Tuning an antibody against a DUF2187 protein

The surface this antibody covered was a patch of beta strands, flanked by loops and a short helix, on a DUF2187 domain-containing protein from Levilactobacillus. It was largely polar, with acidic side chains scattered among a few basic and aromatic ones. Nothing here was measured in an experiment: both the structures and the effects on binding were computational predictions.

The target sequence: MAEIKIGDYVAAEKFGPLEHDFTGEVTKVYDNSVLVEIREYDPADKTAVGDMNNRAVVRKTAAKVTGHVADEN

The starting antibody Fv, numbered sequentially along each chain: VH: EVQLVQSGAEVKKPGASVKVSCKASGYRFIIYSLHWVRQAPGQGLEWIGYIFLLRGTPTYARKFQGRVTMTADTSTSTVYMELSSLRSEDTAVYYCARLARGYSNNRSYWGQGTLVTVSS VL: DVQVTQSPSSLSASVGDRVTITCRSSQSIDPDNGQSTLSWYLHKPGKAPQLLIYEISNRASGVPDRFSGSGSGTDFTLTISSLQPEDFATYYCQQSDVDSSTFGQGTKVEIK

Backbone model:
Amino acid sequence: MAEIKIGDYVAAEKFGPLEHDFTGEVTKVYDNSVLVEIREYDPADKTAVGDMNNRAVVRKTAAKVTGHVADEN
Amino acid sequence: EVQLVQSGAEVKKPGASVKVSCKASGYRFIIYSLHWVRQAPGQGLEWIGYIFLLRGTPTYARKFQGRVTMTADTSTSTVYMELSSLRSEDTAVYYCARLARGYSNNRSYWGQGTLVTVSS
Amino acid sequence: DVQVTQSPSSLSASVGDRVTITCRSSQSIDPDNGQSTLSWYLHKPGKAPQLLIYEISNRASGVPDRFSGSGSGTDFTLTISSLQPEDFATYYCQQSDVDSSTFGQGTKVEIK
């Protein structure tokens, strides 16, 4: 399983109050989870995302790396 | 390299519909939103809506609600915008765009634009 | 609907001038909240719009440091510290959130 790092952009599975999957930036890595700053999400989750201050702690198994903050052309 | 390539110019009569395509390459298509923006001659930029491809419905500007449909084909990495009941004031260059979303995505990417002309 | 108004609608300036464009949004924008944001674009005839500033004050990749954005609440400013020949264009602010987006009407910067 590829290691998730600070600065990675991830697609994350819905959980808790979130009814839909979302994407965001990894800002902290824990043993089994990552802290994600939520960037793209379904508008139906607007209130839940706001209540979570645009942050989610996501299990590493529920997140898939899609890019990284240092990737610039 | 991120690229958004749009379909060619269209000439339509009032009352018709137009469907503009936007093919994305150079990135993971499904995890980003694609927006549609137009500019009529002599006018400013006007946001039409977007589609969040990961899992969501499209979101449309109120002005276009009921006349616009945005869809996607993930197998071809292509987004479509269909505008119905065309009027002369819908004459514009239509752009698709992937817009910046925080520090890890600090650039915008735009298609080349598609001129849609609505005339009798 | 969120309304976004730019000032001025047009201006004439010379190379080397300091240019300031303002943007007022009917919706207050909290930079710490992350729900709503404000961006600035440059647009030249025949070309796609170009992002200059995202999230109020961050320069997009490749944008020269003569461009800066500032503001809070409902009032925002784009400043060009020393206007260059390539900066004659129309500038737009854009307010957006997950539900909607609105461009200002544009500010045309013309050579004096």

In the starting model, heavy-chain S33 hydrogen-bonded to target E40, while heavy-chain F52 lay against target E40 and Y41, and heavy-chain L54 against target D21 and F22. Heavy-chain R28 and I31 rested on target T66, and heavy-chain S104 hydrogen-bonded to target E25. Light-chain D97 and D99 formed salt bridges with target K46, and light-chain Q35 and V98 both reached target Y41. Each variant was compared with the parent sequence, meaning the best design up to that point.

The complex between the target and the heavy-chain F52->W variant was predicted to be about as tight as that of the parent sequence. The larger ring kept the contacts with target E40 and Y41, reached F22 and D42, and added a hydrogen bond to E40. However, heavy-chain L54 lost its hold on target D21 and F22, so gains and losses may have cancelled. Phenylalanine stayed.

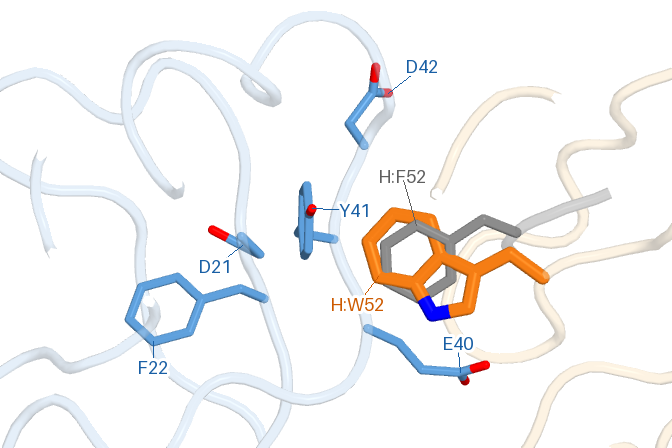
Heavy-chain F52->W near target F22, E40, Y41 and D42, with the old side chain in gray, the new one in orange and target residues in blue. These views use one predicted model apiece and draw its polar contacts as dashes; a bond that most other predictions lack is treated as absent in the text.

Heavy-chain R101->E likely made a far poorer binder than the parent sequence. The arginine, in CDR-H3, had only grazed target R39 and E40, and the variant could not be placed reliably on the target. A negative charge near target E40 may have been unwelcome, though such light contacts hardly explained so large a drop.

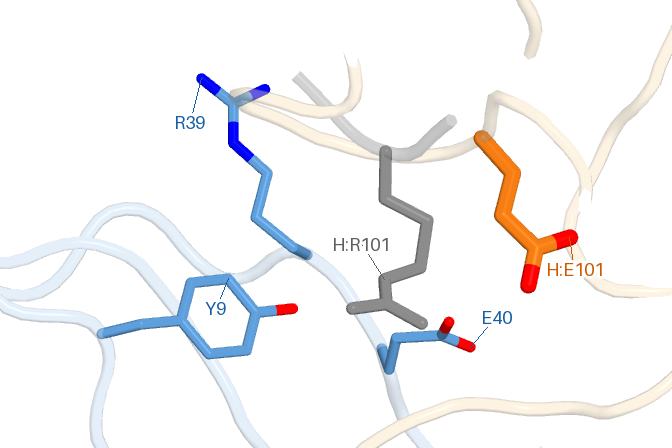
Heavy-chain R101->E, laid onto the parent's pose, with target Y9, R39 and E40.

Heavy-chain I31->L probably made no real difference to binding and was not kept. Leucine, similar in size and hydrophobicity, sat on target T66 as isoleucine had, although heavy-chain R28 lost its own contact with that threonine.

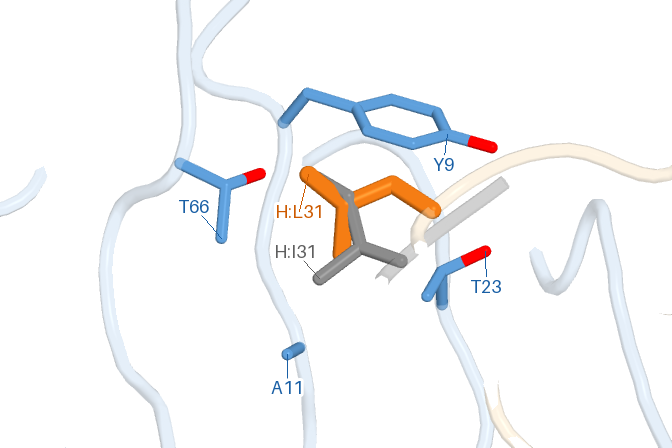
Heavy-chain I31->L with target Y9, A11, T23 and T66.

The heavy-chain R101->V variant was modelled as a much weaker binder than the parent sequence. Arginine's light touch on target R39 and E40 again gave way to an uncertain binding position. Because valine is neutral, an added negative charge could not account for both results, which suggested that the position needed length, positive charge or both.

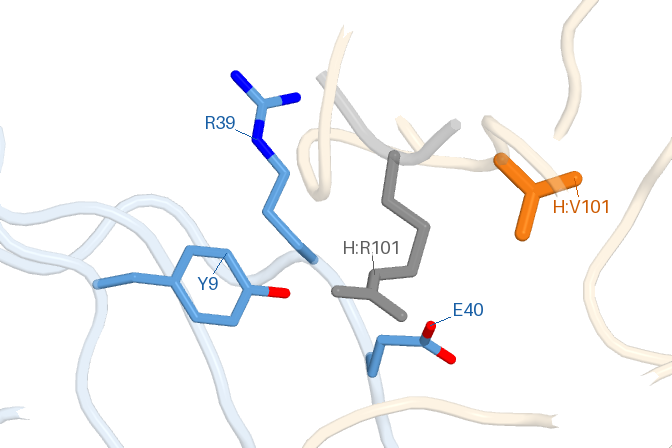
Heavy-chain R101->V, laid onto the parent's pose, with target Y9, R39 and E40.

As a result of heavy-chain F52->N + light-chain D97->Q, a great deal of predicted affinity was lost. The first substitution removed the ring lying on target E40 and Y41, and the second removed a charge paired with target K46. No dependable model of the complex emerged, and either change or both could have been responsible.

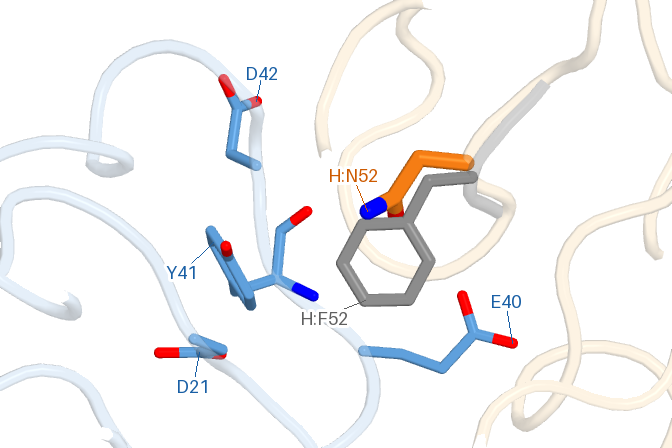
Heavy-chain F52->N, laid onto the parent's pose, with target D21, E40, Y41 and D42.

For the heavy-chain I31->A variant, binding to the target probably improved, and it became the parent sequence. Alanine still touched target T66 with its single methyl group. No new contact explained the gain, but a small side chain may have fitted against the strand more comfortably than isoleucine or leucine.

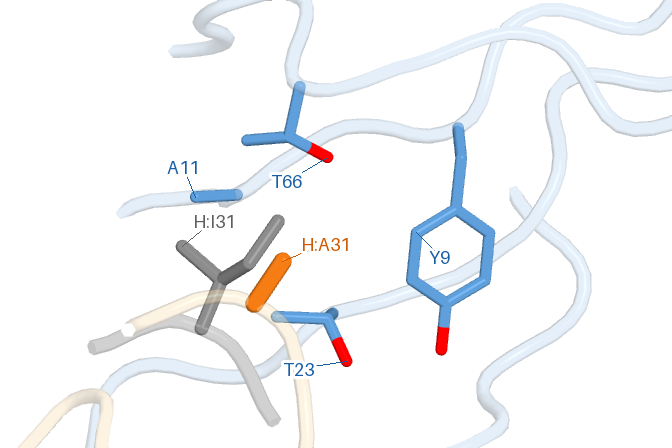
Heavy-chain I31->A with target Y9, A11, T23 and T66.

The light-chain G34->Y variant was computed to bind about as tightly as the parent sequence. Tyrosine leaned on target N54, which glycine had only brushed. Elsewhere, heavy-chain R55 gained a contact with target H20 and a salt bridge to target D42. The additions brought no clear advantage, so glycine remained.

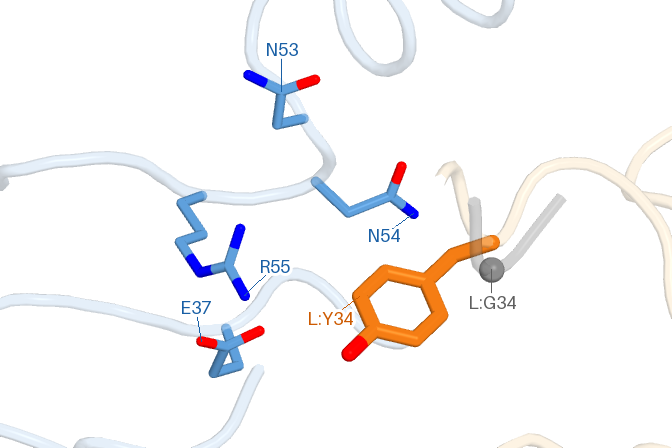
Light-chain G34->Y with target E37, N53 and N54.

Heavy-chain R28->G likely gave a better binder and was carried forward. Arginine had rested on target T66, whereas glycine scarcely reached it. Meanwhile, heavy-chain R55 settled against target H20, and heavy-chain S104 gained a backbone hydrogen bond to target E25. The benefit may have come from these adjustments, or from removing a positive charge that had sat near target K64 in the starting model.

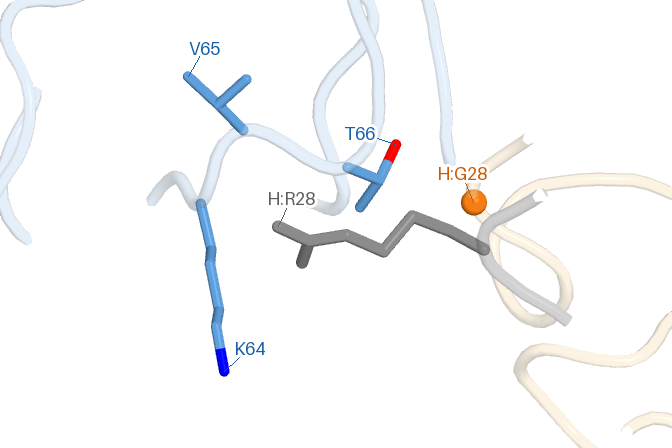
Heavy-chain R28->G with target K64, V65 and T66.

Heavy-chain R55->S + R101->K probably improved binding, and both substitutions entered the parent sequence. By this stage, heavy-chain R55 had been touching and hydrogen-bonding to target H20 and forming a salt bridge with target D42. Serine made only a hydrogen bond to that aspartate. At heavy-chain position 101, lysine lay along target R39 as the parent's arginine had, but without its hydrogen bond to the backbone. Unlike glutamate and valine, lysine preserved a long, positive side chain. The contacts did not explain the gain, and neither substitution could be credited alone.

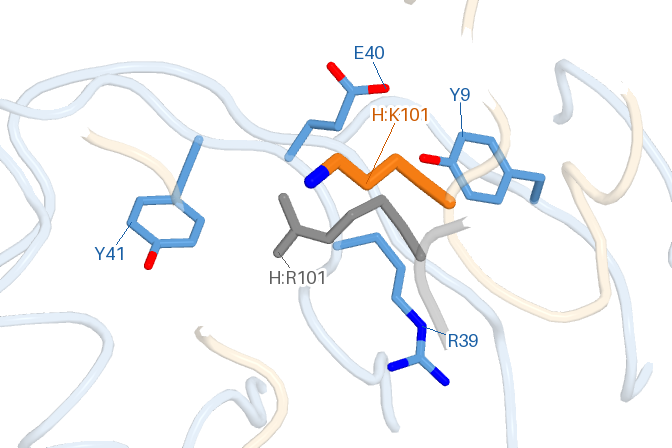
Heavy-chain R101->K with target Y9, R39, E40 and Y41.

The light-chain G34->V variant was essentially no different from the parent sequence in predicted binding and was set aside. Valine firmed up glycine's faint contact with target N54, and heavy-chain Y103 came to rest on target E25. As with tyrosine, covering that asparagine seemed to be worth little.

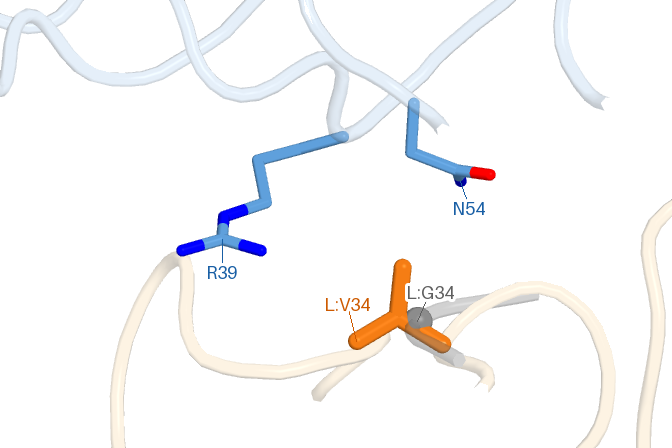
Light-chain G34->V with target R39 and N54.

As a result of heavy-chain Y103->V, computed affinity was neither clearly gained nor lost. Tyrosine had no stable partner on the target, and valine only skimmed target E25 and R39. The ring apparently contributed little, and the parent sequence stood.

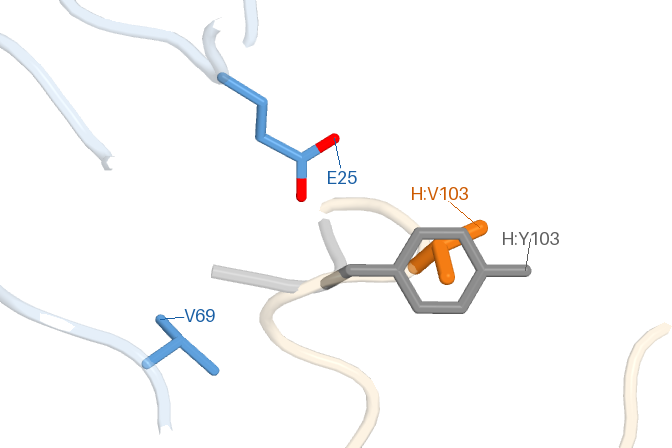
Heavy-chain Y103->V with target E25 and V69.

For the heavy-chain S33->N + light-chain V98->L variant, binding probably deteriorated. Asparagine kept serine's hydrogen bonds to target E40 and also pressed against it, while leucine met target Y41, P43 and K46 just as valine had. Heavy-chain K101 and light-chain Q35 gained hydrogen bonds to the backbone of target R39 and K46, respectively, but heavy-chain L54 lost a contact it had acquired with target A11. Extra bulk at either substituted site may have disturbed a close fit, and neither change was kept.

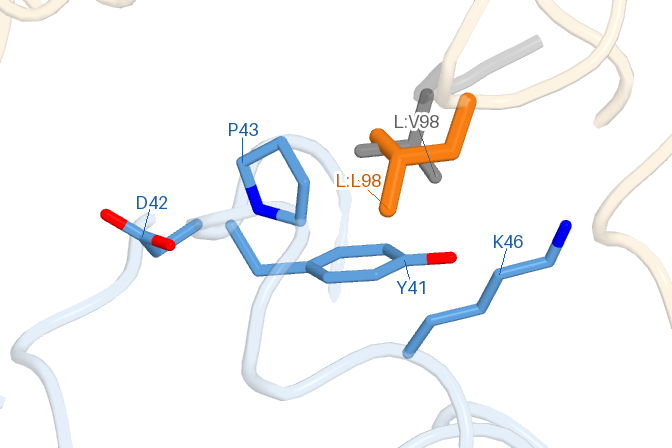
Light-chain V98->L with target Y41, D42, P43 and K46.

The complex with the heavy-chain L54->S + S55->I variant was predicted to be far less tight than that of the parent sequence. Leucine had covered target A11, D21 and F22, whereas the serine replacing it barely reached target D21 and T23. Next door, isoleucine traded the hydrogen bond to target D42 for contact with target H20 and D21. This CDR-H2 segment seemed to favor a hydrophobic residue followed by a polar one, though the two effects could not be separated.

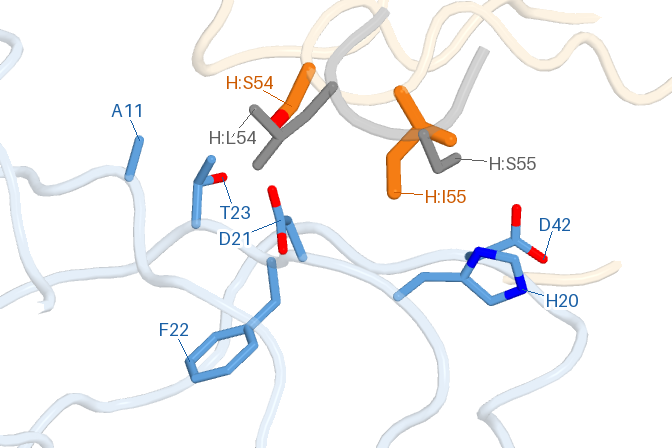
Heavy-chain L54->S + S55->I with target A11, H20, D21, F22, T23 and D42.

Heavy-chain A31->R likely made a poorer binder, so alanine stayed. Arginine maintained the contact with target T66 but brought its positive charge close to target K64, and heavy-chain L54 slipped off target A11. Repulsion and bulk were both plausible causes, consistent with alanine's earlier advantage.

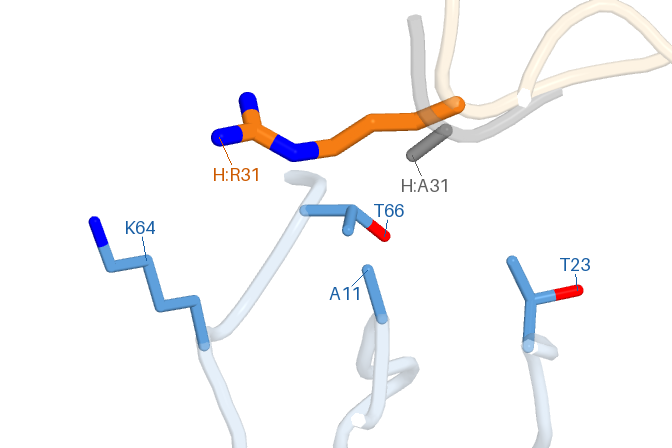
Heavy-chain A31->R with target A11, T23, K64 and T66.

Heavy-chain Y103->R probably made little difference to binding and was not adopted. Where tyrosine had lacked a lasting contact, arginine made a backbone hydrogen bond to target E25, and light-chain E55 gained a salt bridge to target R39. Polar groups give up interactions with water when they pair, which may explain why these bonds added so little.

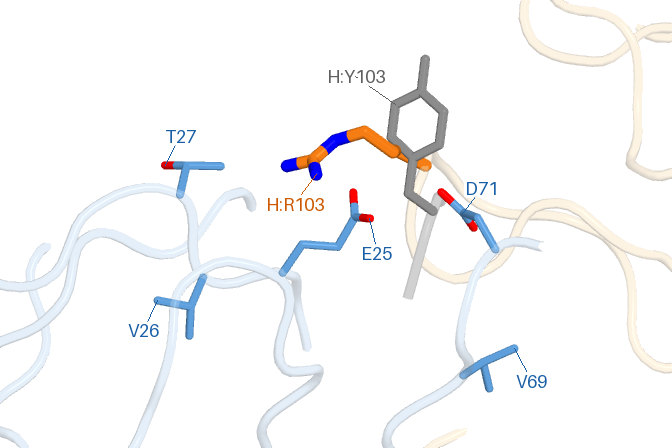
Heavy-chain Y103->R with target E25, T27, V69 and D71.

The best design overall carried heavy-chain R28->G + I31->A + R55->S + R101->K, with the light chain unchanged. It was predicted to bind far better than the starting antibody, with moderate confidence in the modelled interface.

Its sequence: VH: EVQLVQSGAEVKKPGASVKVSCKASGYGFIAYSLHWVRQAPGQGLEWIGYIFLLSGTPTYARKFQGRVTMTADTSTSTVYMELSSLRSEDTAVYYCARLAKGYSNNRSYWGQGTLVTVSS VL: DVQVTQSPSSLSASVGDRVTITCRSSQSIDPDNGQSTLSWYLHKPGKAPQLLIYEISNRASGVPDRFSGSGSGTDFTLTISSLQPEDFATYYCQQSDVDSSTFGQGTKVEIK

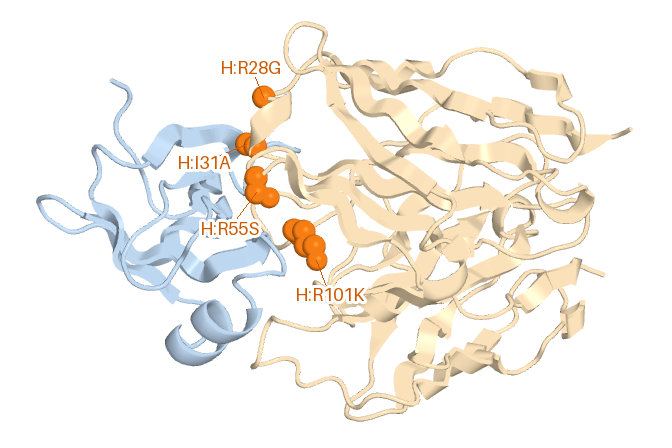
The whole final complex, with the target in pale blue, the antibody in pale orange and the side chains that differ from the start as orange spheres.

The predictions favored a binder built around the target stretch from R39 to K46. Heavy-chain S33 hydrogen-bonded to target E40, heavy-chain S55 and T57 did the same with target D42, and an aromatic ring at heavy-chain position 52 covered target E40 and Y41. Heavy-chain position 101, beside target R39, did best with a long, positive side chain. Light-chain V98 fitted against target Y41, P43 and K46, with light-chain D99 supplying the opposite charge to that lysine. Beyond this stretch, the models favored hydrophobic leucine at heavy-chain position 54 over target A11, D21 and F22, and small, uncharged residues at heavy-chain positions 28 and 31 near target T66. Heavy-chain S104 provided a further hydrogen bond to target E25.

The predictions argued against placing a positive charge near target K64, or an acidic or short hydrophobic residue at heavy-chain position 101. On the evidence of paired substitutions only, they also disfavored losing the heavy-chain F52 ring along with the light-chain D97 charge, enlarging heavy-chain S33 and light-chain V98 together, and reversing the hydrophobic and polar order at heavy-chain positions 54 and 55. Light-chain position 34 and heavy-chain position 103 accepted quite different side chains, but extra contacts there brought no predicted gain.